# An antibody Fv against nucleoredoxin-like protein 2

A tryptophan, set just ahead of a Cys-Pro-Pro-Cys motif, is the most distinctive residue of this site on arthropod nucleoredoxin-like protein 2. The binder is an antibody Fv. All structures and binding effects described here are computed, and none is measured.

Target: MDSLAGNTLQKKNGDLIGAGQALKAVDVVGLYFSAEWCPPCRKFTVSLAEAYKDLKGKGKPFEVVFVSLDVSKEEMKTTMDEVHGDWLAVPFGDPLVPDLEQKYAVEVVPTLVIVKKSGEIITMEGRRDVSKKGAAAFDSWQQGKAATSESDDQ

Starting Fv: VH: QVQLVQSGAEVKKPGASVKVSCKASGYGFRSPTTSWVRQAPGQGIEWMGWIRGNGSVANYAQKVQGRVTMTTDRSTSTAYMDLRSLRSDDTAVYYCARIQYVPSKDDDEAVRFYVWGQGTTVTVSS VL: DVVMTQSPLSLPVTLGQPASISCRSSQSLVNEFGINFLNWFQQRPGQSPRRLIYKASNRDSGVPDRFSGSGSGTDFTLKISRVEAEDVGFYYCMQTLEYPYTFGGGTKVEIK

A model of the two together, with the target as the first chain:
Amino acid sequence: MDSLAGNTLQKKNGDLIGAGQALKAVDVVGLYFSAEWCPPCRKFTVSLAEAYKDLKGKGKPFEVVFVSLDVSKEEMKTTMDEVHGDWLAVPFGDPLVPDLEQKYAVEVVPTLVIVKKSGEIITMEGRRDVSKKGAAAFDSWQQGKAATSESDDQ
Amino acid sequence: QVQLVQSGAEVKKPGASVKVSCKASGYGFRSPTTSWVRQAPGQGIEWMGWIRGNGSVANYAQKVQGRVTMTTDRSTSTAYMDLRSLRSDDTAVYYCARIQYVPSKDDDEAVRFYVWGQGTTVTVSS
Amino acid sequence: DVVMTQSPLSLPVTLGQPASISCRSSQSLVNEFGINFLNWFQQRPGQSPRRLIYKASNRDSGVPDRFSGSGSGTDFTLKISRVEAEDVGFYYCMQTLEYPYTFGGGTKVEIK
């Protein structure tokens, strides 16, 4: 993802990797704003991890970058270990966290912002798309559009 | 649930310093940022800067750059704004504000709120 | 710095009637994604400010639906469809597109 170029991301095991290298082969990135202290985040993370595992198993060019709003490195690690998929994260304490929060105007958590490789927003409603369609949402995202609409919420 | 309680009013002379405290209660100091603004008498609100809750990043408005230091103390859930070399035009009410995500009533999300302290009047006069 | 200009500075209104407050910025507040970084705040007498509107048109949680925001780019409007007694106070627009974040000069809404 070009807007993250020059930044460092973290694998689930803690190993660091350059964002350019980590994201070079993906078409769609999910920026996942979440935290351990957020009970509804934990529930949604399970659903996202299931969709992610399915998409990666099918070789889809999709990646998730966890943007943690946790108050400590330990809380962040706990939730990643317990419920997160094998995706990437912004390292704890990195100023990229508040920068992304502001750039994408995040107002609630959990929020999943679906973006193109360029960082352009496909949809701010990735949470709704995953909750309604699971892994099937990716087909719409790859076409540059949301998988659901507000009229699909019931 | 989160309340921000600021230190009391201060009267200072030009050239002095003031340190305003802002203590969070309730959910503790979980916000990613604490912002500081001020409002001079008869004027609008002016942003001064912000700092992360863990104290790792600070960004100051250019007008006060070099005269202000913002800090946090996680053990007491308190943020501080230290303004030095005071001038008469620093006379204002100083507010801390915190962006906090708070669980919604339906418990299906946490929503971003702007929580403000009660304000601290700083008067700078000779 | 981005200059934010509000009008009117004083807005006397009759209870139950609509009110409209204008905010103009010296530069566009739209980012590369089409998001307007314009907020509206309410400051009731003796109280701290409260956010009403974000992203130009989205009501914050718990804000009554008589409040609405509109506009894009450099021109924005806050409307109160039917003014109630509790709506008395100062209203500010604020841009958060770029540092330093800046506020409009405020609009005092008062009953008659």

Heavy- and light-chain residues carry the prefixes H: and L:, target residues carry none, and numbering is sequential along each chain. Each mutant is built from, and compared with, the working design, meaning the best so far.

## L:F33V

In CDR-L1, L:F33 lies against K103, Y104, G119, E120 and I121. Its replacement by valine is predicted to be advantageous, and the edit is kept. Valine retains K103, Y104 and I121, while L:E32 gains packing against K103 and H:F29 against W37. A compact hydrophobic group may let this loop seat better than a ring does.

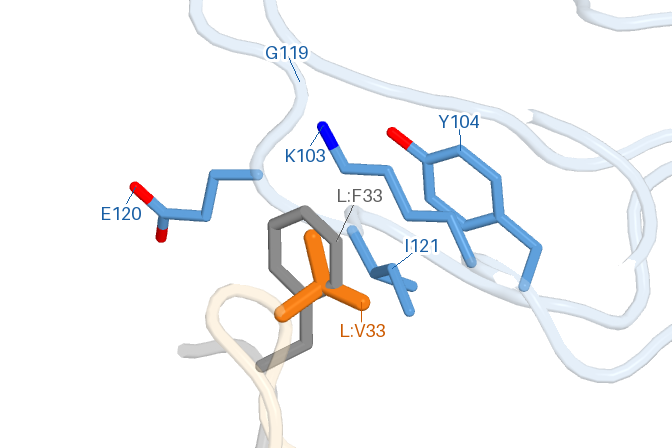
L:F33V beside K103, Y104 and I121, with the old side chain gray, the new one orange and target residues blue. The close-ups each come from a single predicted structure, whose polar contacts are dashed; the text counts only contacts that most of the models share.

## H:Y101R and L:N31M

H:Y101, in CDR-H3, touches W37, V108 and V109 and hydrogen-bonds to E101, while L:N31 bonds to the K103 backbone. With arginine and methionine in their places, the mutant underperforms severely in silico and is dropped. No reliable pose emerges. A charge among hydrophobic residues is a plausible cause, but the edits cannot be separated.

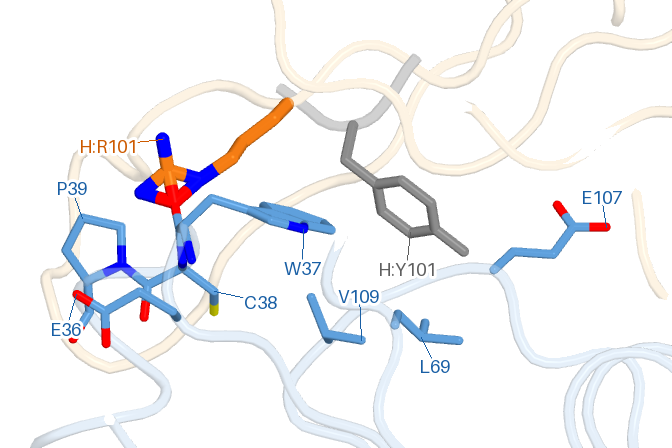
H:Y101R with W37, L69, E107 and V109.

## L:N31W

Here tryptophan replaces the asparagine bonded to the K103 backbone, with no second edit. The change is predicted to be damaging and is not retained. The indole rests on I121, the hydrogen bond disappears, and L:E32 trades its K103 salt bridge for contacts with E120 and I121. L:V33 also leaves K103, suggesting that the bulk displaces the loop.

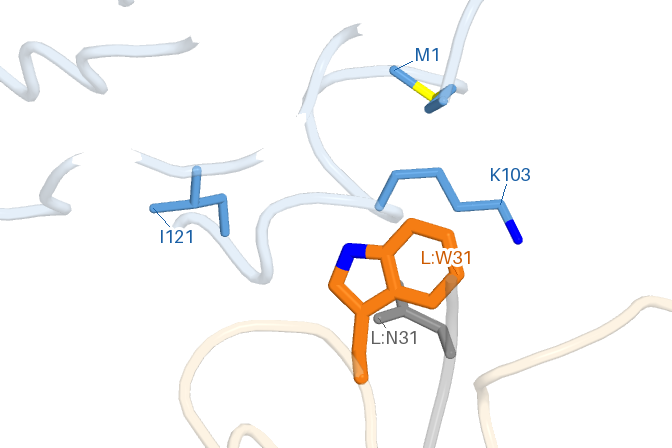
L:N31W with M1, K103 and I121.

## L:V33E and L:T96Q

L:V33 sits against K103, Y104 and I121, and the backbone of L:T96, in CDR-L3, bonds to Q102. Glutamate and glutamine together are predicted to be strongly damaging, so the working design stands. The Q102 bond survives, but L:E33 keeps only I121 and L:E32 loses its salt bridge. A carboxylate probably suits this largely nonpolar patch poorly, although L:T96Q may contribute.

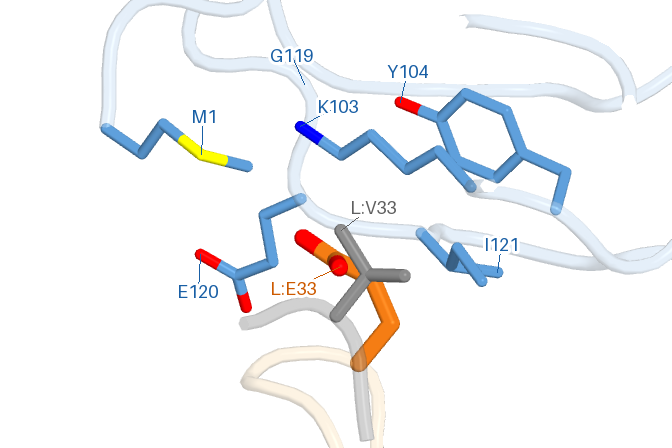
L:V33E with K103, Y104, E120 and I121.

## H:S31L and L:V33I

Leucine replaces H:S31, which grazes V71 from CDR-H1, and isoleucine replaces L:V33 over K103, Y104 and I121. The pair underperforms in silico and is set aside. Isoleucine keeps the same partners, leucine finds no stable one, and H:F29 leaves W37. These small changes do not reveal which edit is responsible.

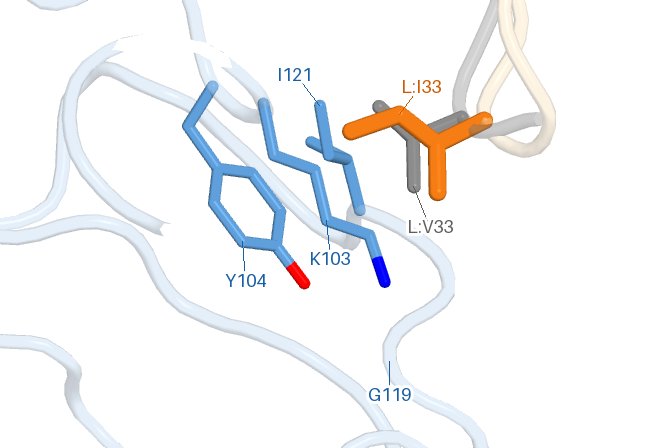
L:V33I with K103, Y104, G119 and I121.

## H:P32T and L:F37M

H:P32 has no persistent target contact, whereas L:F37 lies on Q102 and A105. With threonine and methionine substituted, the mutant outperforms the working design in silico and replaces it. Threonine also stays off the target, and methionine touches only Q102. The contacts do not explain the gain, which might reflect relief of strain in either loop.

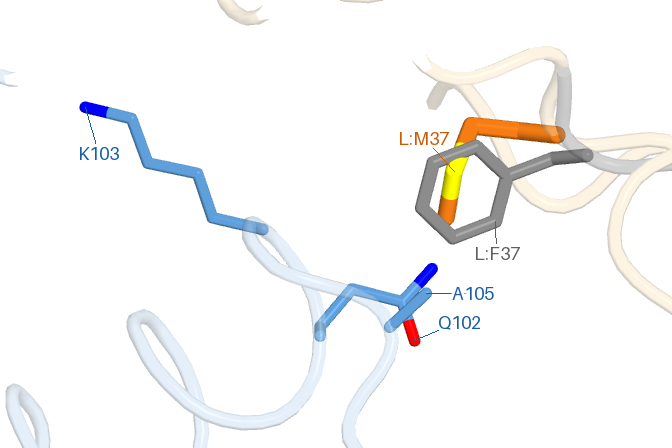
L:F37M with Q102, K103 and A105.

## H:V57L and H:R112E

H:V57, in CDR-H2, touches P95. H:R112, in CDR-H3, forms a salt bridge with E101, bonds to the V106 backbone, and meets E107 through packing and a main-chain bond. Changing them to leucine and glutamate is predicted to be severely damaging, and neither edit is kept. Leucine adds G93 and P98, but glutamate puts negative charge beside E101 and E107, losing the salt bridge and the V106 bond. H:Y101 also releases L69, E101 and V108. Repulsion is the likeliest cause, though it is not isolated.

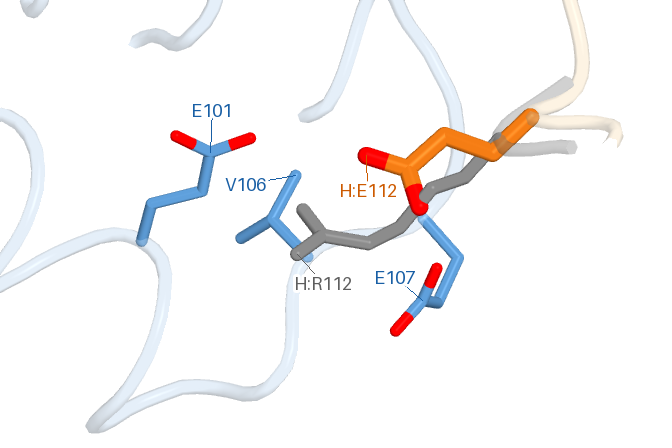
H:R112E with E101, V106 and E107.

## H:F29K

In the working design, H:F29 of CDR-H1 only brushes V71. Lysine here is predicted to be advantageous and is carried forward. Its backbone hydrogen-bonds to W37, and H:N54 gains contact with F92. Because the new bond uses the main chain, the benefit may come from how the loop sits.

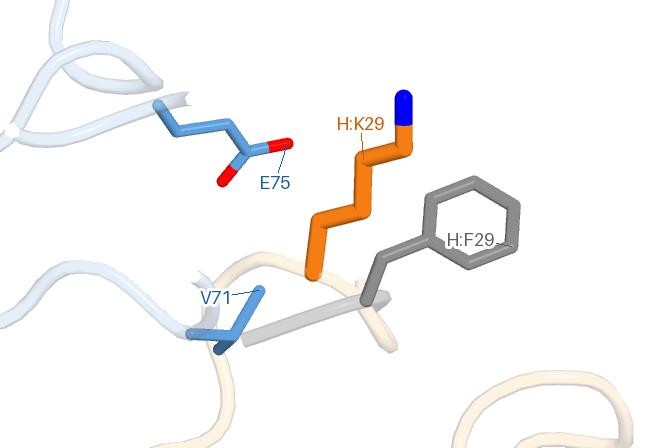
H:F29K with V71 and E75.

## H:R52K and H:Y101G

H:R52, in CDR-H2, rests on P98 and pairs with E101, while H:Y101 touches W37, L69, V108 and V109 and bonds to E101. The lysine and glycine mutant underperforms by a wide margin in silico and is discarded. Its pose is too uncertain to interpret. Glycine probably leaves a hydrophobic gap and loosens CDR-H3, but the share due to H:R52K is unknown.

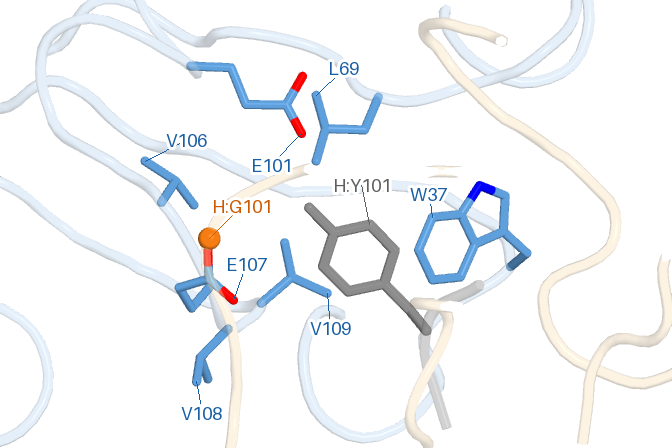
H:Y101G, laid onto the earlier design's pose, with W37, L69, E101, V108 and V109.

## H:G55S

Serine replaces H:G55, a CDR-H2 residue without a lasting target contact. The edit is predicted to be tolerated, with no clear gain, and is not adopted. Serine reaches G93, but H:S56 loses that residue and H:N54 loses F92, so the changes may cancel.

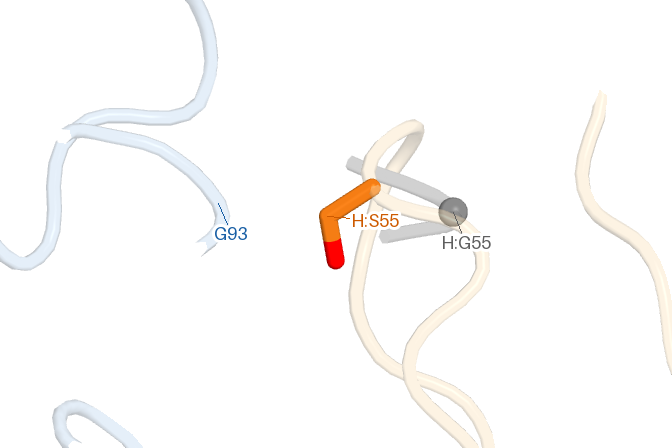
H:G55S with G93.

## H:R112K

Lysine takes the place of the arginine that engages E101, V106 and E107. In silico the mutant is about level with the working design, which keeps arginine. Lysine reproduces each interaction, suggesting that a long, positive side chain matters more here than the guanidinium group itself.

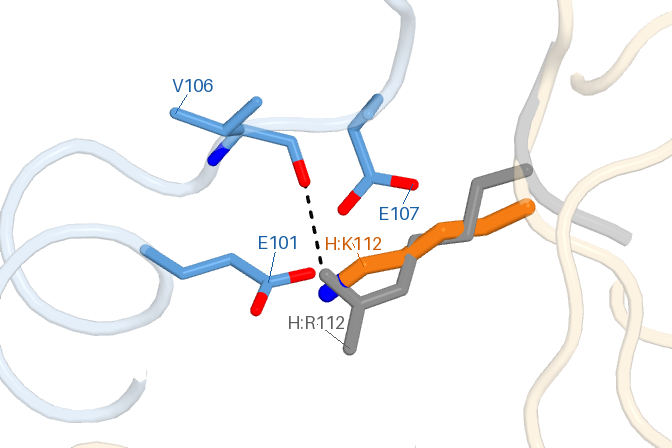
H:R112K with E101, V106 and E107.

## H:N54I and L:N31W

H:N54 lies against F92, and L:N31 still bonds to the K103 backbone. Isoleucine and tryptophan at these positions are predicted to be strongly damaging and are rejected. Isoleucine spreads over V71, F92 and G93, and tryptophan over K103, Y104 and I121. However, the K103 bond, the bond from H:K29 to W37 and the H:R52 salt bridge all vanish. Extra packing apparently fails to repay these polar losses. L:N31W is unfavorable alone, but the effect of H:N54I remains unresolved.

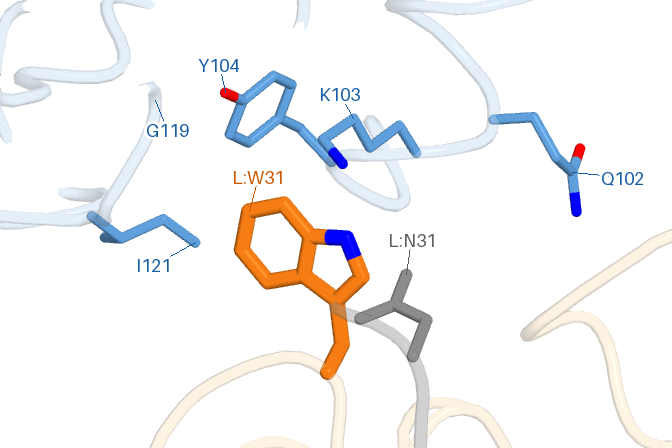
L:N31W with Q102, K103, Y104 and I121.

## L:L97T

L:L97, in CDR-L3, makes only glancing contact with Q102. Threonine is predicted to be tolerated without benefit, so leucine stays. The new residue has no steady partner, L:M37 gains A105, and L:D60 approaches the like-charged E107. The position appears peripheral.

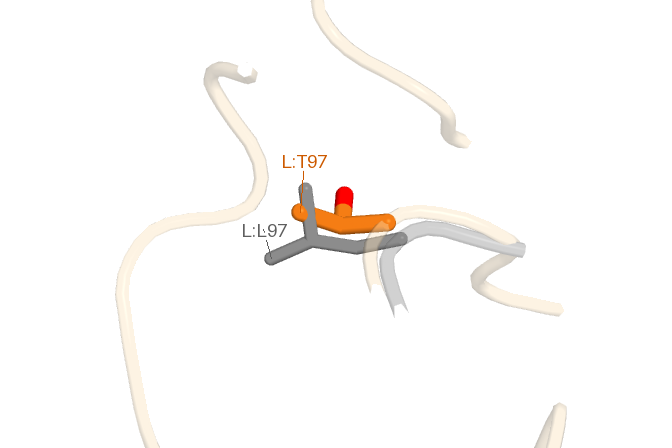
L:L97T, with no target residue near enough to draw.

## H:R52Y and H:N54A

Tyrosine replaces H:R52, which contacts P98 and E101, and alanine replaces H:N54 over F92. The mutant roughly matches the working design in silico and is not taken up. Tyrosine lies along G93, P95, V97 and P98, and alanine keeps F92. Among other shifts, the arginine's salt bridge and the bond from H:K29 to W37 are lost, which broader packing may offset.

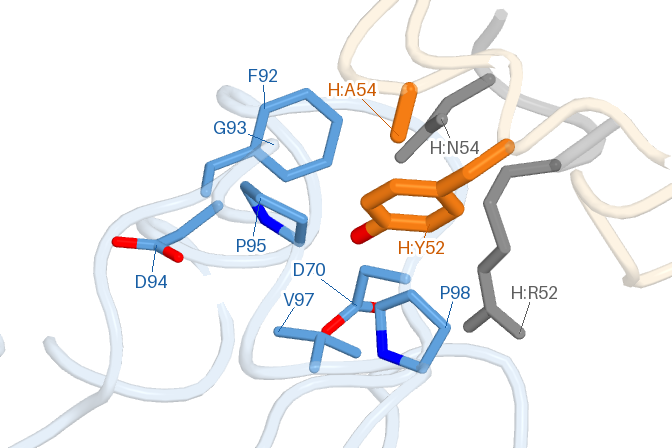
H:R52Y and H:N54A with F92, G93, P95, V97 and P98.

## H:E109A and H:A110F

In CDR-H3, H:E109 touches V108 and forms a salt bridge with R127, while H:A110 shares a main-chain bond with V109. With alanine and phenylalanine respectively, the mutant outperforms the working design in silico, and both edits are kept. Phenylalanine preserves that bond and covers W37, C38, P39 and P40. Alanine only skims the target, and H:Y101 loses V108 and its bond to E101. Burial of the nonpolar motif probably outweighs these losses and the missing salt bridge, although neither edit is tested alone.

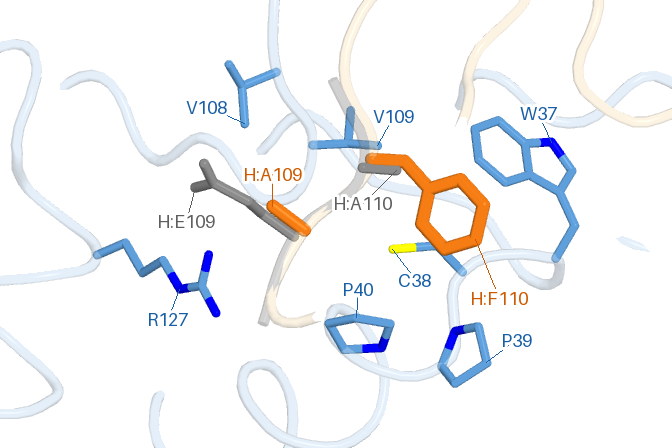
H:A110F and H:E109A with W37, C38, P39, P40, V109 and R127.

## The resulting design and the target's preferences

The best design carries H:F29K, H:P32T, H:E109A, H:A110F, L:F33V and L:F37M. It far outperforms the starting Fv in silico, and its interface is predicted with confidence.

Final Fv: VH: QVQLVQSGAEVKKPGASVKVSCKASGYGKRSTTTSWVRQAPGQGIEWMGWIRGNGSVANYAQKVQGRVTMTTDRSTSTAYMDLRSLRSDDTAVYYCARIQYVPSKDDDAFVRFYVWGQGTTVTVSS VL: DVVMTQSPLSLPVTLGQPASISCRSSQSLVNEVGINMLNWFQQRPGQSPRRLIYKASNRDSGVPDRFSGSGSGTDFTLKISRVEAEDVGFYYCMQTLEYPYTFGGGTKVEIK

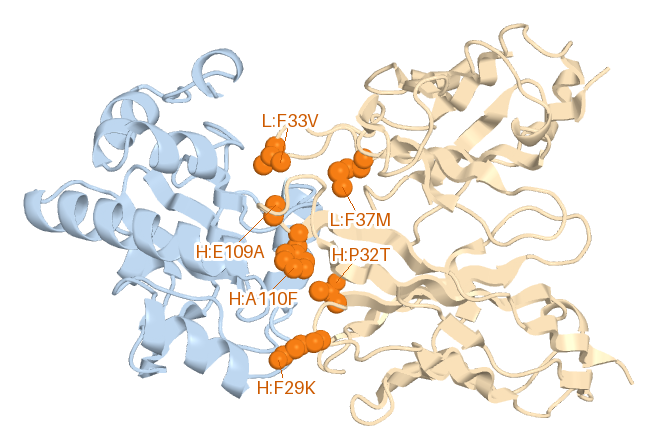
The final complex, with the target pale blue, the binder pale orange and side chains that differ from the start as orange spheres.

The predictions favor aromatic residues around W37, with H:Y101 reaching L69 and V109 and H:F110 covering C38 to P40. CDR-H3 also pairs its backbone with E107 and V109, and presents arginine or lysine at H:112 to E101. Lysine is preferred to phenylalanine at H:29, where the final model adds packing on W37 and a salt bridge with E75.

On the light chain, they favor a small hydrogen-bonding residue at L:31, an intact salt bridge from L:E32 to K103, and compact valine at L:33 against Y104 and I121. H:55 and L:97 accept the small polar residues tried, and H:52 accepts tyrosine alongside alanine at H:54. The changes to avoid are tryptophan at L:31 and, on the evidence of paired edits only, acidic residues at H:112 or L:33 and loss of the H:Y101 ring.